# Side-chain replacements in a minibinder against a bacterial formyl transferase domain protein

The target was a bacterial formyl transferase N-terminal domain-containing protein.

Target sequence: MKMYKIAIVTDEQSWIKPYIERLERDLRSMGHTVVCRYDFDTENSYDFVFLLSYQEIIKKEWLCLNRHNLVVHESDLPQGKGWSPLTWQILEGKSQITITLFEADEHVDAGKIYLQKKMCFDGTELIDELRRVQGETTHALCTAFVQDYPDILRTARKQVGEESFYPRRRAKDSRLDLDRTIREQINLFRVVDNDRYPAFFEWMGYRYYLKISREKEDLL

Starting binder: MIDDFRFSLQFMDLIRALRDQKGYTEEEAVERLREEVAEDDPDDEDDRRFRREFDAFLAWRAARRR

Computed backbone of the complex, before any changes:
Amino acid sequence: MKMYKIAIVTDEQSWIKPYIERLERDLRSMGHTVVCRYDFDTENSYDFVFLLSYQEIIKKEWLCLNRHNLVVHESDLPQGKGWSPLTWQILEGKSQITITLFEADEHVDAGKIYLQKKMCFDGTELIDELRRVQGETTHALCTAFVQDYPDILRTARKQVGEESFYPRRRAKDSRLDLDRTIREQINLFRVVDNDRYPAFFEWMGYRYYLKISREKEDLL
Amino acid sequence: MIDDFRFSLQFMDLIRALRDQKGYTEEEAVERLREEVAEDDPDDEDDRRFRREFDAFLAWRAARRR
Repeated sequence: MKMYKIAIVTDEQSWIKPYIERLERDLRSMGHTVVCRYDFDTENSYDFVFLLSYQEIIKKEWLCLNRHNLVVHESDLPQGKGWSPLTWQILEGKSQITITLFEADEHVDAGKIYLQKKMCFDGTELIDELRRVQGETTHALCTAFVQDYPDILRTARKQVGEESFYPRRRAKDSRLDLDRTIREQINLFRVVDNDRYPAFFEWMGYRYYLKISREKEDLL
Repeated sequence: MIDDFRFSLQFMDLIRALRDQKGYTEEEAVERLREEVAEDDPDDEDDRRFRREFDAFLAWRAARRR
């Protein structure tokens, strides 16, 4: 088995960090040299750089340092480019969501696709379970790329089809509409972060924040 | 020389998407983003990062349109 030099670049404050730590351990256990970083390394060259939940923009000349710069994005590219693709698709009512591993490019979300998987949701999941599925599937995609390299390059393909972009979401996007039912807005409740971006509404000059949790009825 | 062109290309991709999906002119798309940033929370690190990147894009764009 060939050994590779690998960097995983992520955001130190991201929820995905435990999954990154497991990925780092598992890749090391396969014999690879692995470092985890919170910034793009402009002083060293790697075989693979995995850019996972990394939000800083990377200069074109920095991409040339590494054999492959790899990104995971939660959409069926070229559809769903931009921000928060998993969140937007849950809001749209989707139950099957494609997640794509692809080559970083100077254009956002535009590089060659190496792998795709589908995440399946039954409509009851809240943010913690959505994140768990995303983290586990991200781990599986990255592991599969390393295991199947270089043969995986033979199935790499250009993105083909109609593009679409998801805009940035902010705390204000967790606003509930008082004139709509909970049922009509359930997918917003599914994507809110109770601590960071709680659901809220405004009434009589006050803002009311809600926290949502889930318990199976047969346990009550 | 500041090598900020990647930031500017990322925003140009977003502007193209707004033009294609919403029917905006380029100037309308830029103004929509400016309005969005004006509503951002100055204490939120994600919002501060977006503002910084957007300001760099506006400076880059102004220099090219001279």

All structures and binding outcomes were computed, and none was measured.

## The binder's N-terminal loop and neighbouring contacts

When Arg6Tyr, Gln10Pro, Met12Arg and Ala17His were introduced into the starting binder, predicted binding improved. Tyr6 kept arginine's hydrogen bond to the backbone of target Asp105, paired its own backbone with target Ile58, and packed against target Leu63 and Ala104 through Glu106. This partly nonpolar patch plausibly suited a ring. Pro10 exchanged target Val108 for Gly82 and Trp83, Arg12 gained a salt bridge to target Asp109, and His17 stayed against target Phe165. Their separate contributions were unresolved, and the candidate became the current lead.

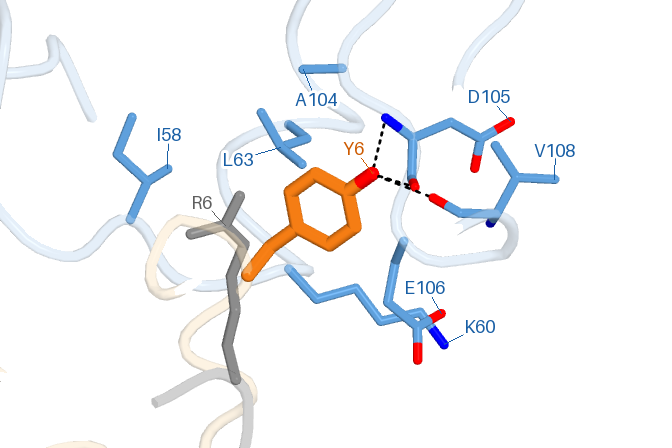
Arg6Tyr near target Ile58, Leu63, Ala104, Asp105 and Glu106, with the old side chain gray, the new one orange and target residues blue. Here and below, any dashes link polar atoms that lie close in one sampled model; the text follows the consensus of the predictions, so the two can differ.

The Asp4Ser variant was predicted to bind about as well as the current lead and was not retained. Asp4 had rested against target Lys60, whereas serine only grazed target Tyr54, Gln55 and His73 in a shifted pose. New packing by binder Phe5 on target Leu51 and Val71 may have offset the loss.

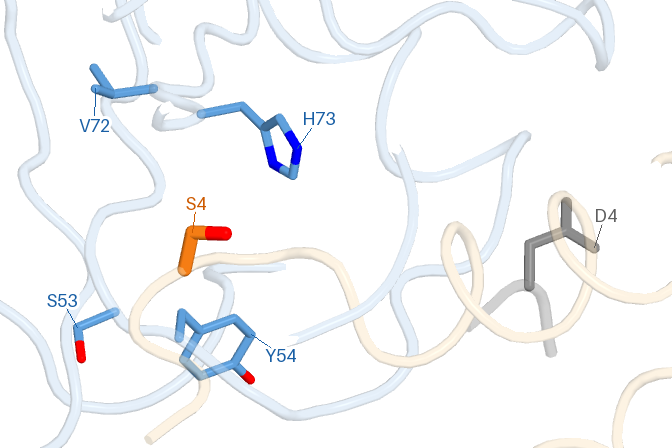
Asp4Ser near target Tyr54 and His73, with the old binder superimposed on the new pose.

On introducing Asp4Leu and Asp40Ser, predicted affinity fell, and both were dropped. Leu4 packed against target Ile57 and Lys59 instead of Lys60. Ser40 lacked aspartate's salt bridges to target Arg168 and Arg170, and binder Glu36 lost its bridges to the same arginines as the pose moved. Poorer charge pairing was a likely cause.

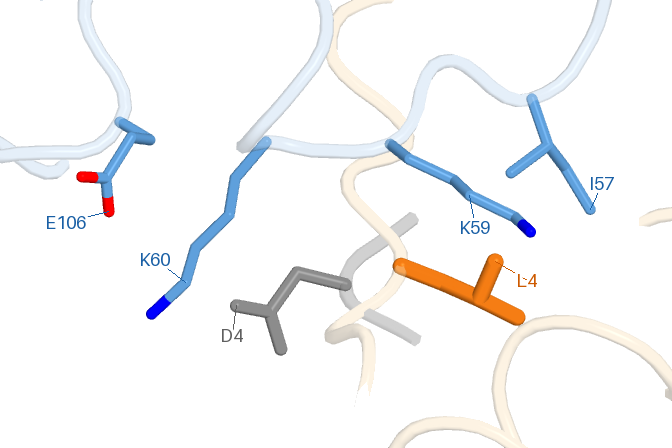
Asp4Leu beside target Ile57, Lys59 and Lys60.

## The faces around target Gln55 and Trp83

The Glu53Asn replacement helped predicted binding and was carried forward. Glutamate had scarcely reached target Gln55, while asparagine hydrogen-bonded to its backbone and packed against target Ile57. An amide can donate a hydrogen bond where a carboxylate cannot, and probably also sat more comfortably near the acidic target Glu56.

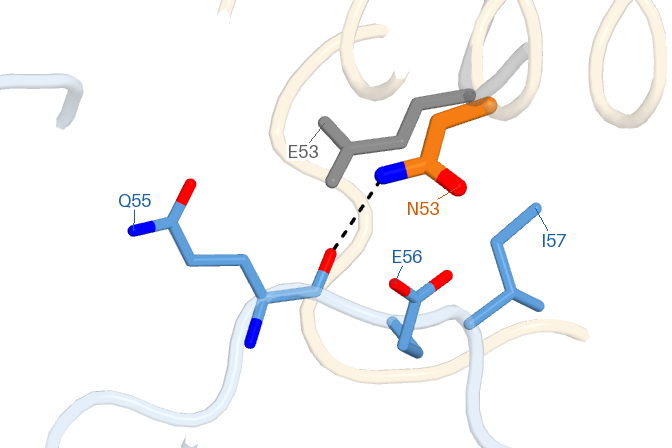
Glu53Asn beside target Gln55, Glu56 and Ile57.

With Leu9Gln, Leu14Tyr and Asp20Arg, modelled binding came out stronger, and all were kept. Gln9 gave up leucine's packing on target Ile57. Tyr14 met target Trp83 and Phe165 as leucine had, but offered these rings an aromatic partner. Arg20 formed a salt bridge to target Glu163 where aspartate had made no stable contact. Either the ring or the charge could have contributed.

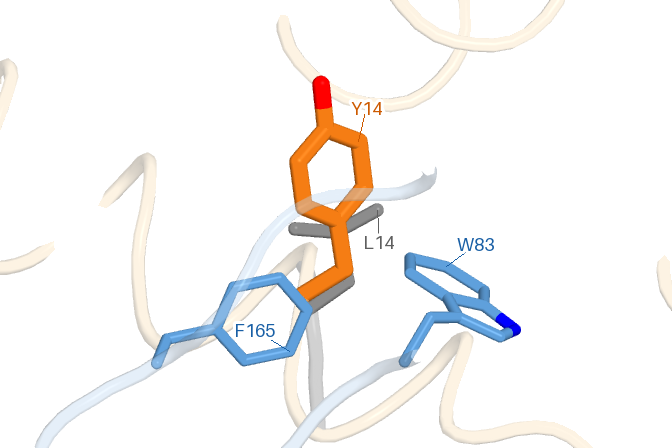
Leu14Tyr against target Trp83 and Phe165.

When Tyr14Ile, Arg20Leu and Arg49Ala were introduced, predicted binding was greatly weakened, and the candidate was discarded. Ile14 still touched target Trp83 and Phe165, but Leu20 lost the bridge to target Glu163, and Ala49 lost those to target Asp11 and Glu56. The pose shifted, taking binder Phe11 off target Trp83. Removing positive charges that faced acidic residues probably mattered, although the lost ring may have too.

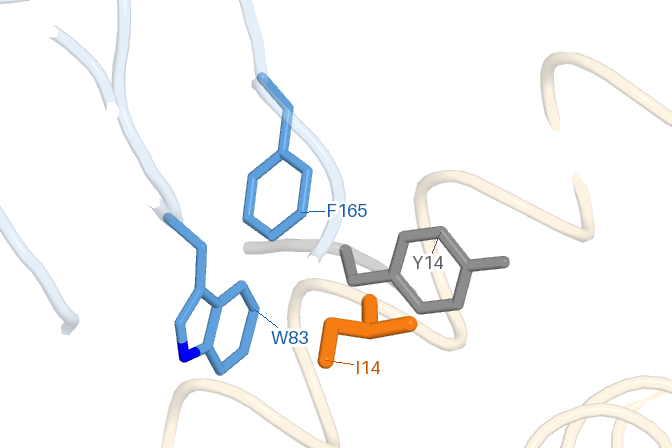
Tyr14Ile against target Trp83 and Phe165.

The variant carrying Asp40Glu, Glu45Ser and Asn53Phe was a weaker predicted binder than the current lead and was set aside. Glu40 kept aspartate's bridge to target Arg168 but not to Arg170, and position 45 made no stable contact in either form. Phe53 packed against target Gln55 and Glu56 without asparagine's backbone hydrogen bond. Added bulk apparently did not make up for the lost polar contacts.

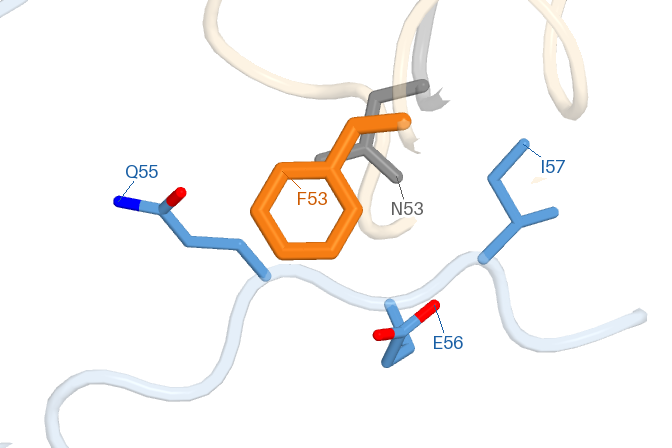
Asn53Phe beside target Gln55, Glu56 and Ile57.

On introducing Ser8Glu, Tyr14Arg, Glu36Gln and Asp47Asn, predicted affinity fell sharply, and none was kept. Glu8 lost serine's packing on target Gln55 and its hydrogen bond to the backbone of target Glu56. Arg14 still lay against target Trp83 and Phe165, now placing a charge on that aromatic surface. Gln36 preserved a backbone hydrogen bond to target Arg170, while Asn47 reduced a salt bridge with target Arg168 to a hydrogen bond. The decline could not be assigned to one replacement.

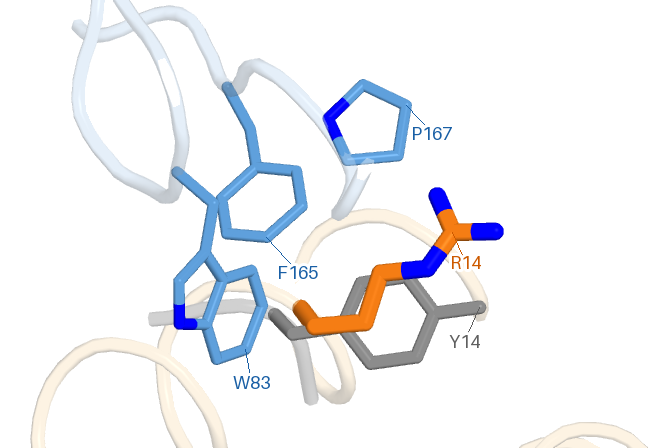
Tyr14Arg beside target Trp83, Phe165 and Pro167.

## The N-terminal loop and the charged rim

The combination of Phe5Leu and Arg19Leu helped predicted binding and gave the new lead. Leu5 lost phenylalanine's packing on target Ile57, and position 19 made no stable contact before or after, so local contacts did not explain the gain. The pose shifted: binder Pro10 reached target Gln55, binder Glu36 bridged to target Arg168, and binder Arg16 and Arg20 lost their bridges to target Glu163.

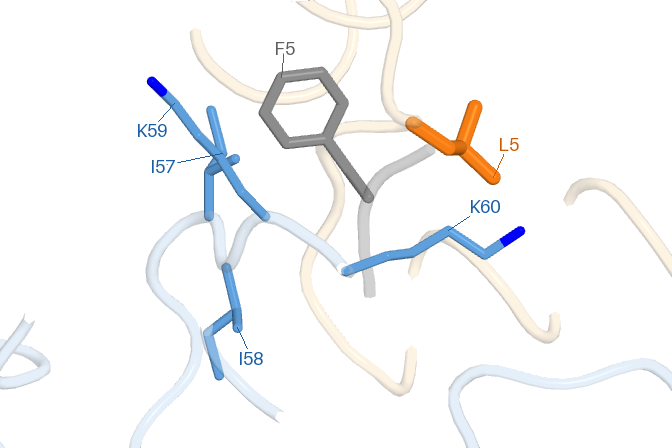
Phe5Leu near target Ile57, Ile58, Lys59 and Lys60.

With Tyr6Trp and Arg16Ser, modelled binding came out about equal to that of the current lead, which was retained. Tyr6 had by then lain against target Ile57 and Lys59; tryptophan instead reached target Leu51, Ile58, Leu63, Val71 and Ala104. Ser16 lost arginine's hydrogen bond to the backbone of target Val108, and binder Phe11 left target Trp83. The broader hydrophobic packing may have been cancelled by such losses.

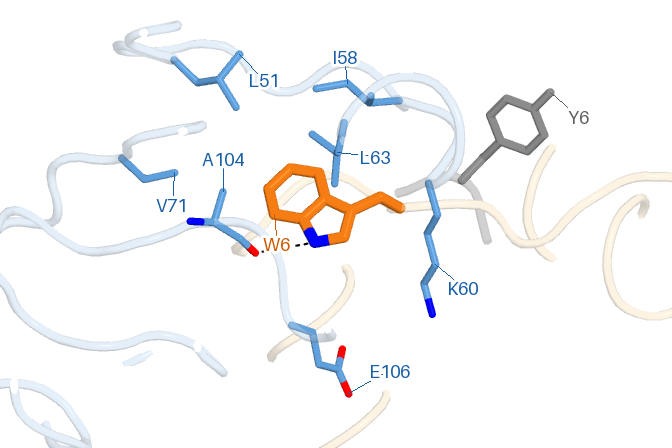
Tyr6Trp among target Leu51, Ile58, Leu63, Val71 and Ala104, with the old binder superimposed on the new pose.

When Ile2Leu and Glu45Leu were introduced, predicted binding was essentially unchanged, and neither was adopted. Position 2 had no stable contact with either side chain. Leu45 packed against target Gln13 and removed a negative charge near target Glu56, but this apparent relief brought no net benefit.

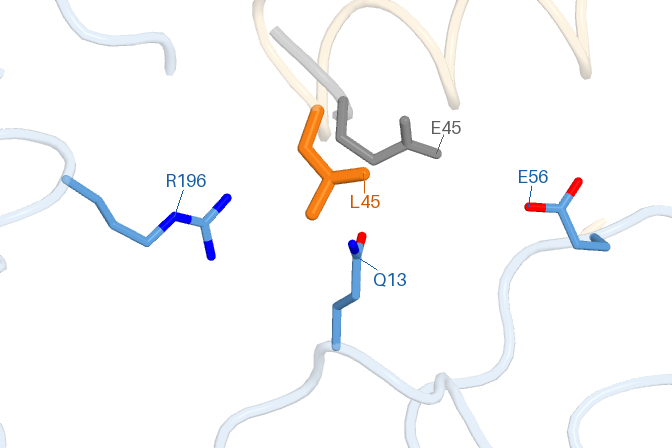
Glu45Leu near target Gln13, Glu56 and Arg196.

The variant with Arg16Phe, Glu36Asp and Arg49Lys was predicted to bind more strongly and became the current lead. Phe16 packed against target Asp109, giving up the hydrogen bond to target Val108. Asp36 kept its backbone hydrogen bond to target Arg170 but lost glutamate's salt bridges to Arg168 and Arg170. Lys49 still bridged to target Asp11 but, unlike arginine, only packed against target Glu56. With salt bridges lost, the contacts offered no clear reason for the gain.

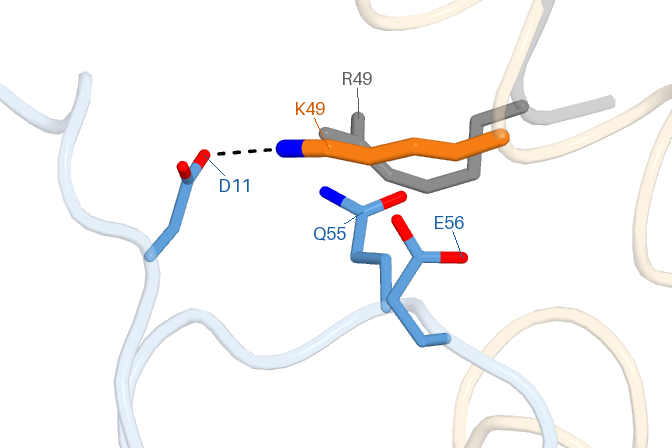
Arg49Lys beside target Asp11, Gln55 and Glu56.

On introducing Phe16Ser alone, predicted affinity held, and the lead was unchanged. Serine lost the packing on target Asp109, suggesting that the phenyl ring had contributed little against this charged residue.

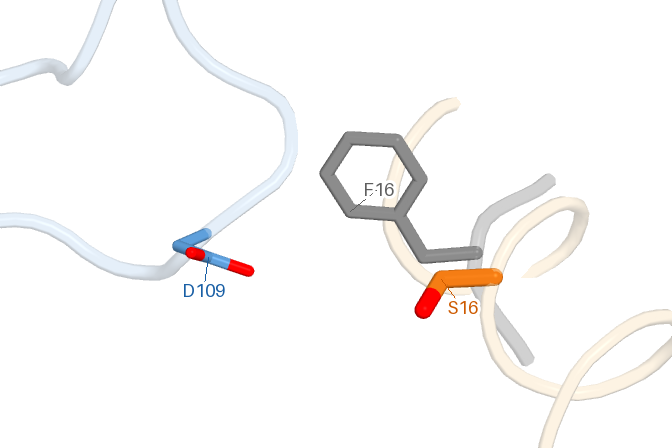
Phe16Ser near target Asp109.

The combination of Phe16Ser, Asp36Glu and Lys49Arg hurt predicted binding and was discarded. Ser16 again made no stable contact, while Glu36 regained salt bridges to target Arg168 and Arg170, and Arg49 regained one to target Glu56. Since Phe16Ser alone had been neutral, the comparison pointed to Asp36, Lys49 or both as preferable, despite their sparser charge pairing.

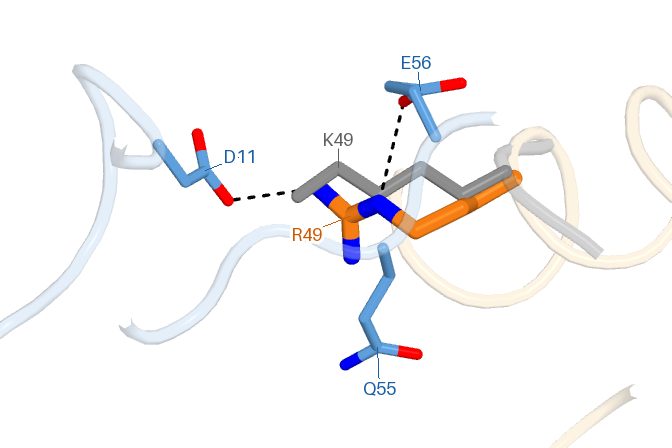
Lys49Arg beside target Asp11, Gln55 and Glu56.

With Asp47Arg, modelled binding came out weaker, and aspartate was retained. Its salt bridge to target Arg168 disappeared, and the arginine found no stable partner, as expected for a positive charge facing another. Binder Arg20 also lost a bridge to target Asp109.

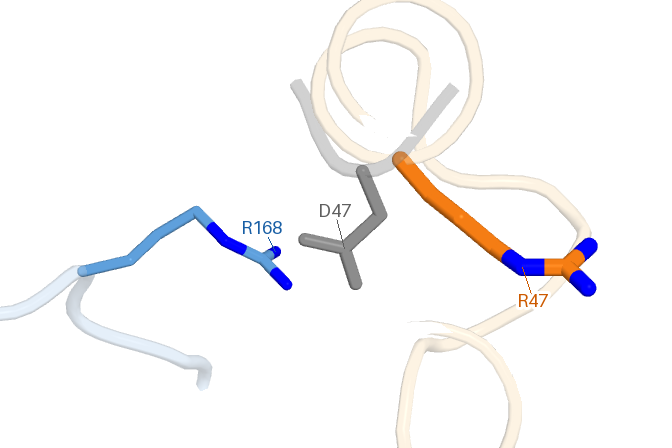
Asp47Arg near target Arg168.

When Leu5Ile was introduced, predicted binding was essentially unchanged, and leucine stayed. Both isomers only brushed target Ile57, Ile58 and Lys60, so their different branching probably mattered little.

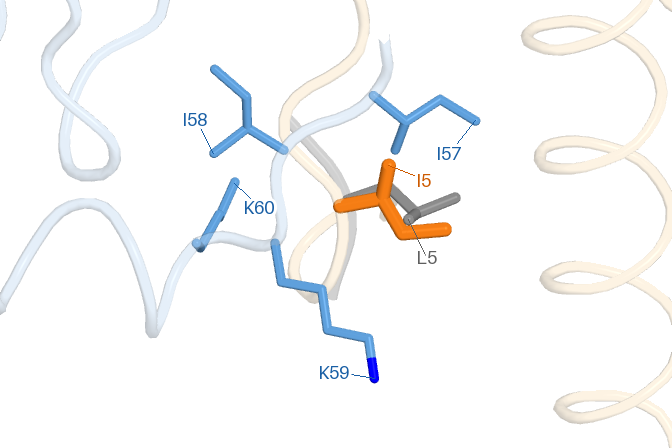
Leu5Ile near target Ile57, Ile58, Lys59 and Lys60.

## The complete interface

The best design was the lead obtained with Arg16Phe, Glu36Asp and Arg49Lys. It was predicted to bind far better than the starting binder, with a confidently modelled interface.

Final binder: MIDDLYFSQPFRDYIFHLLRQKGYTEEEAVERLREDVAEDDPDDEDDRKFRRNFDAFLAWRAARRR

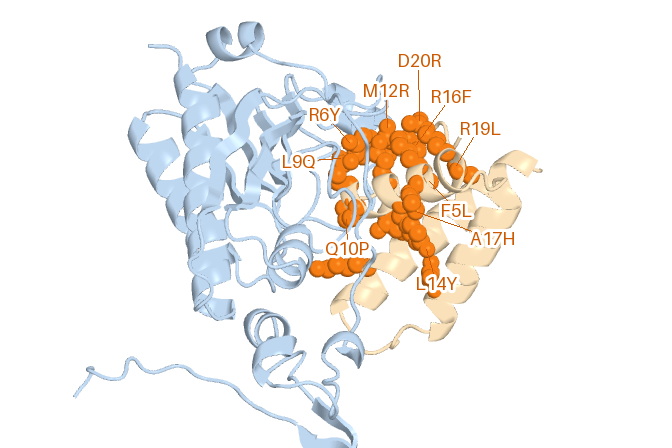
The whole final complex, with the target pale blue, the binder pale orange and side chains that differ from the start shown as orange spheres.

The predictions favored an N-terminal loop that paired its backbone with target Ile58, with an aromatic residue at binder position 6 against target Leu63 and Ala104. Binder Pro10, Phe11, Tyr14, His17 and Phe50 covered target Trp83 and Phe165 with rings. Target Gln55 was best served by a small hydrogen-bond donor, asparagine, at binder position 53.

Around these contacts, the predictions favored matched charges: aspartates at binder positions 40 and 47 for target Arg168, with Asp40 also reaching Arg170; lysine at 49 for target Asp11; and arginine at 20 near target Asp109 or Glu163. Binder positions 2 and 45 tolerated the changes made together there, as did 5 and 16 individually.

The clearest feature to avoid was a positive charge at binder position 47. Losing the ring at 14, the positive charges at 20 and 49, or the aspartate at 40 also accompanied weaker predicted binding, though only in combination with other replacements. Extra salt bridges or broader packing did not by themselves ensure a better prediction.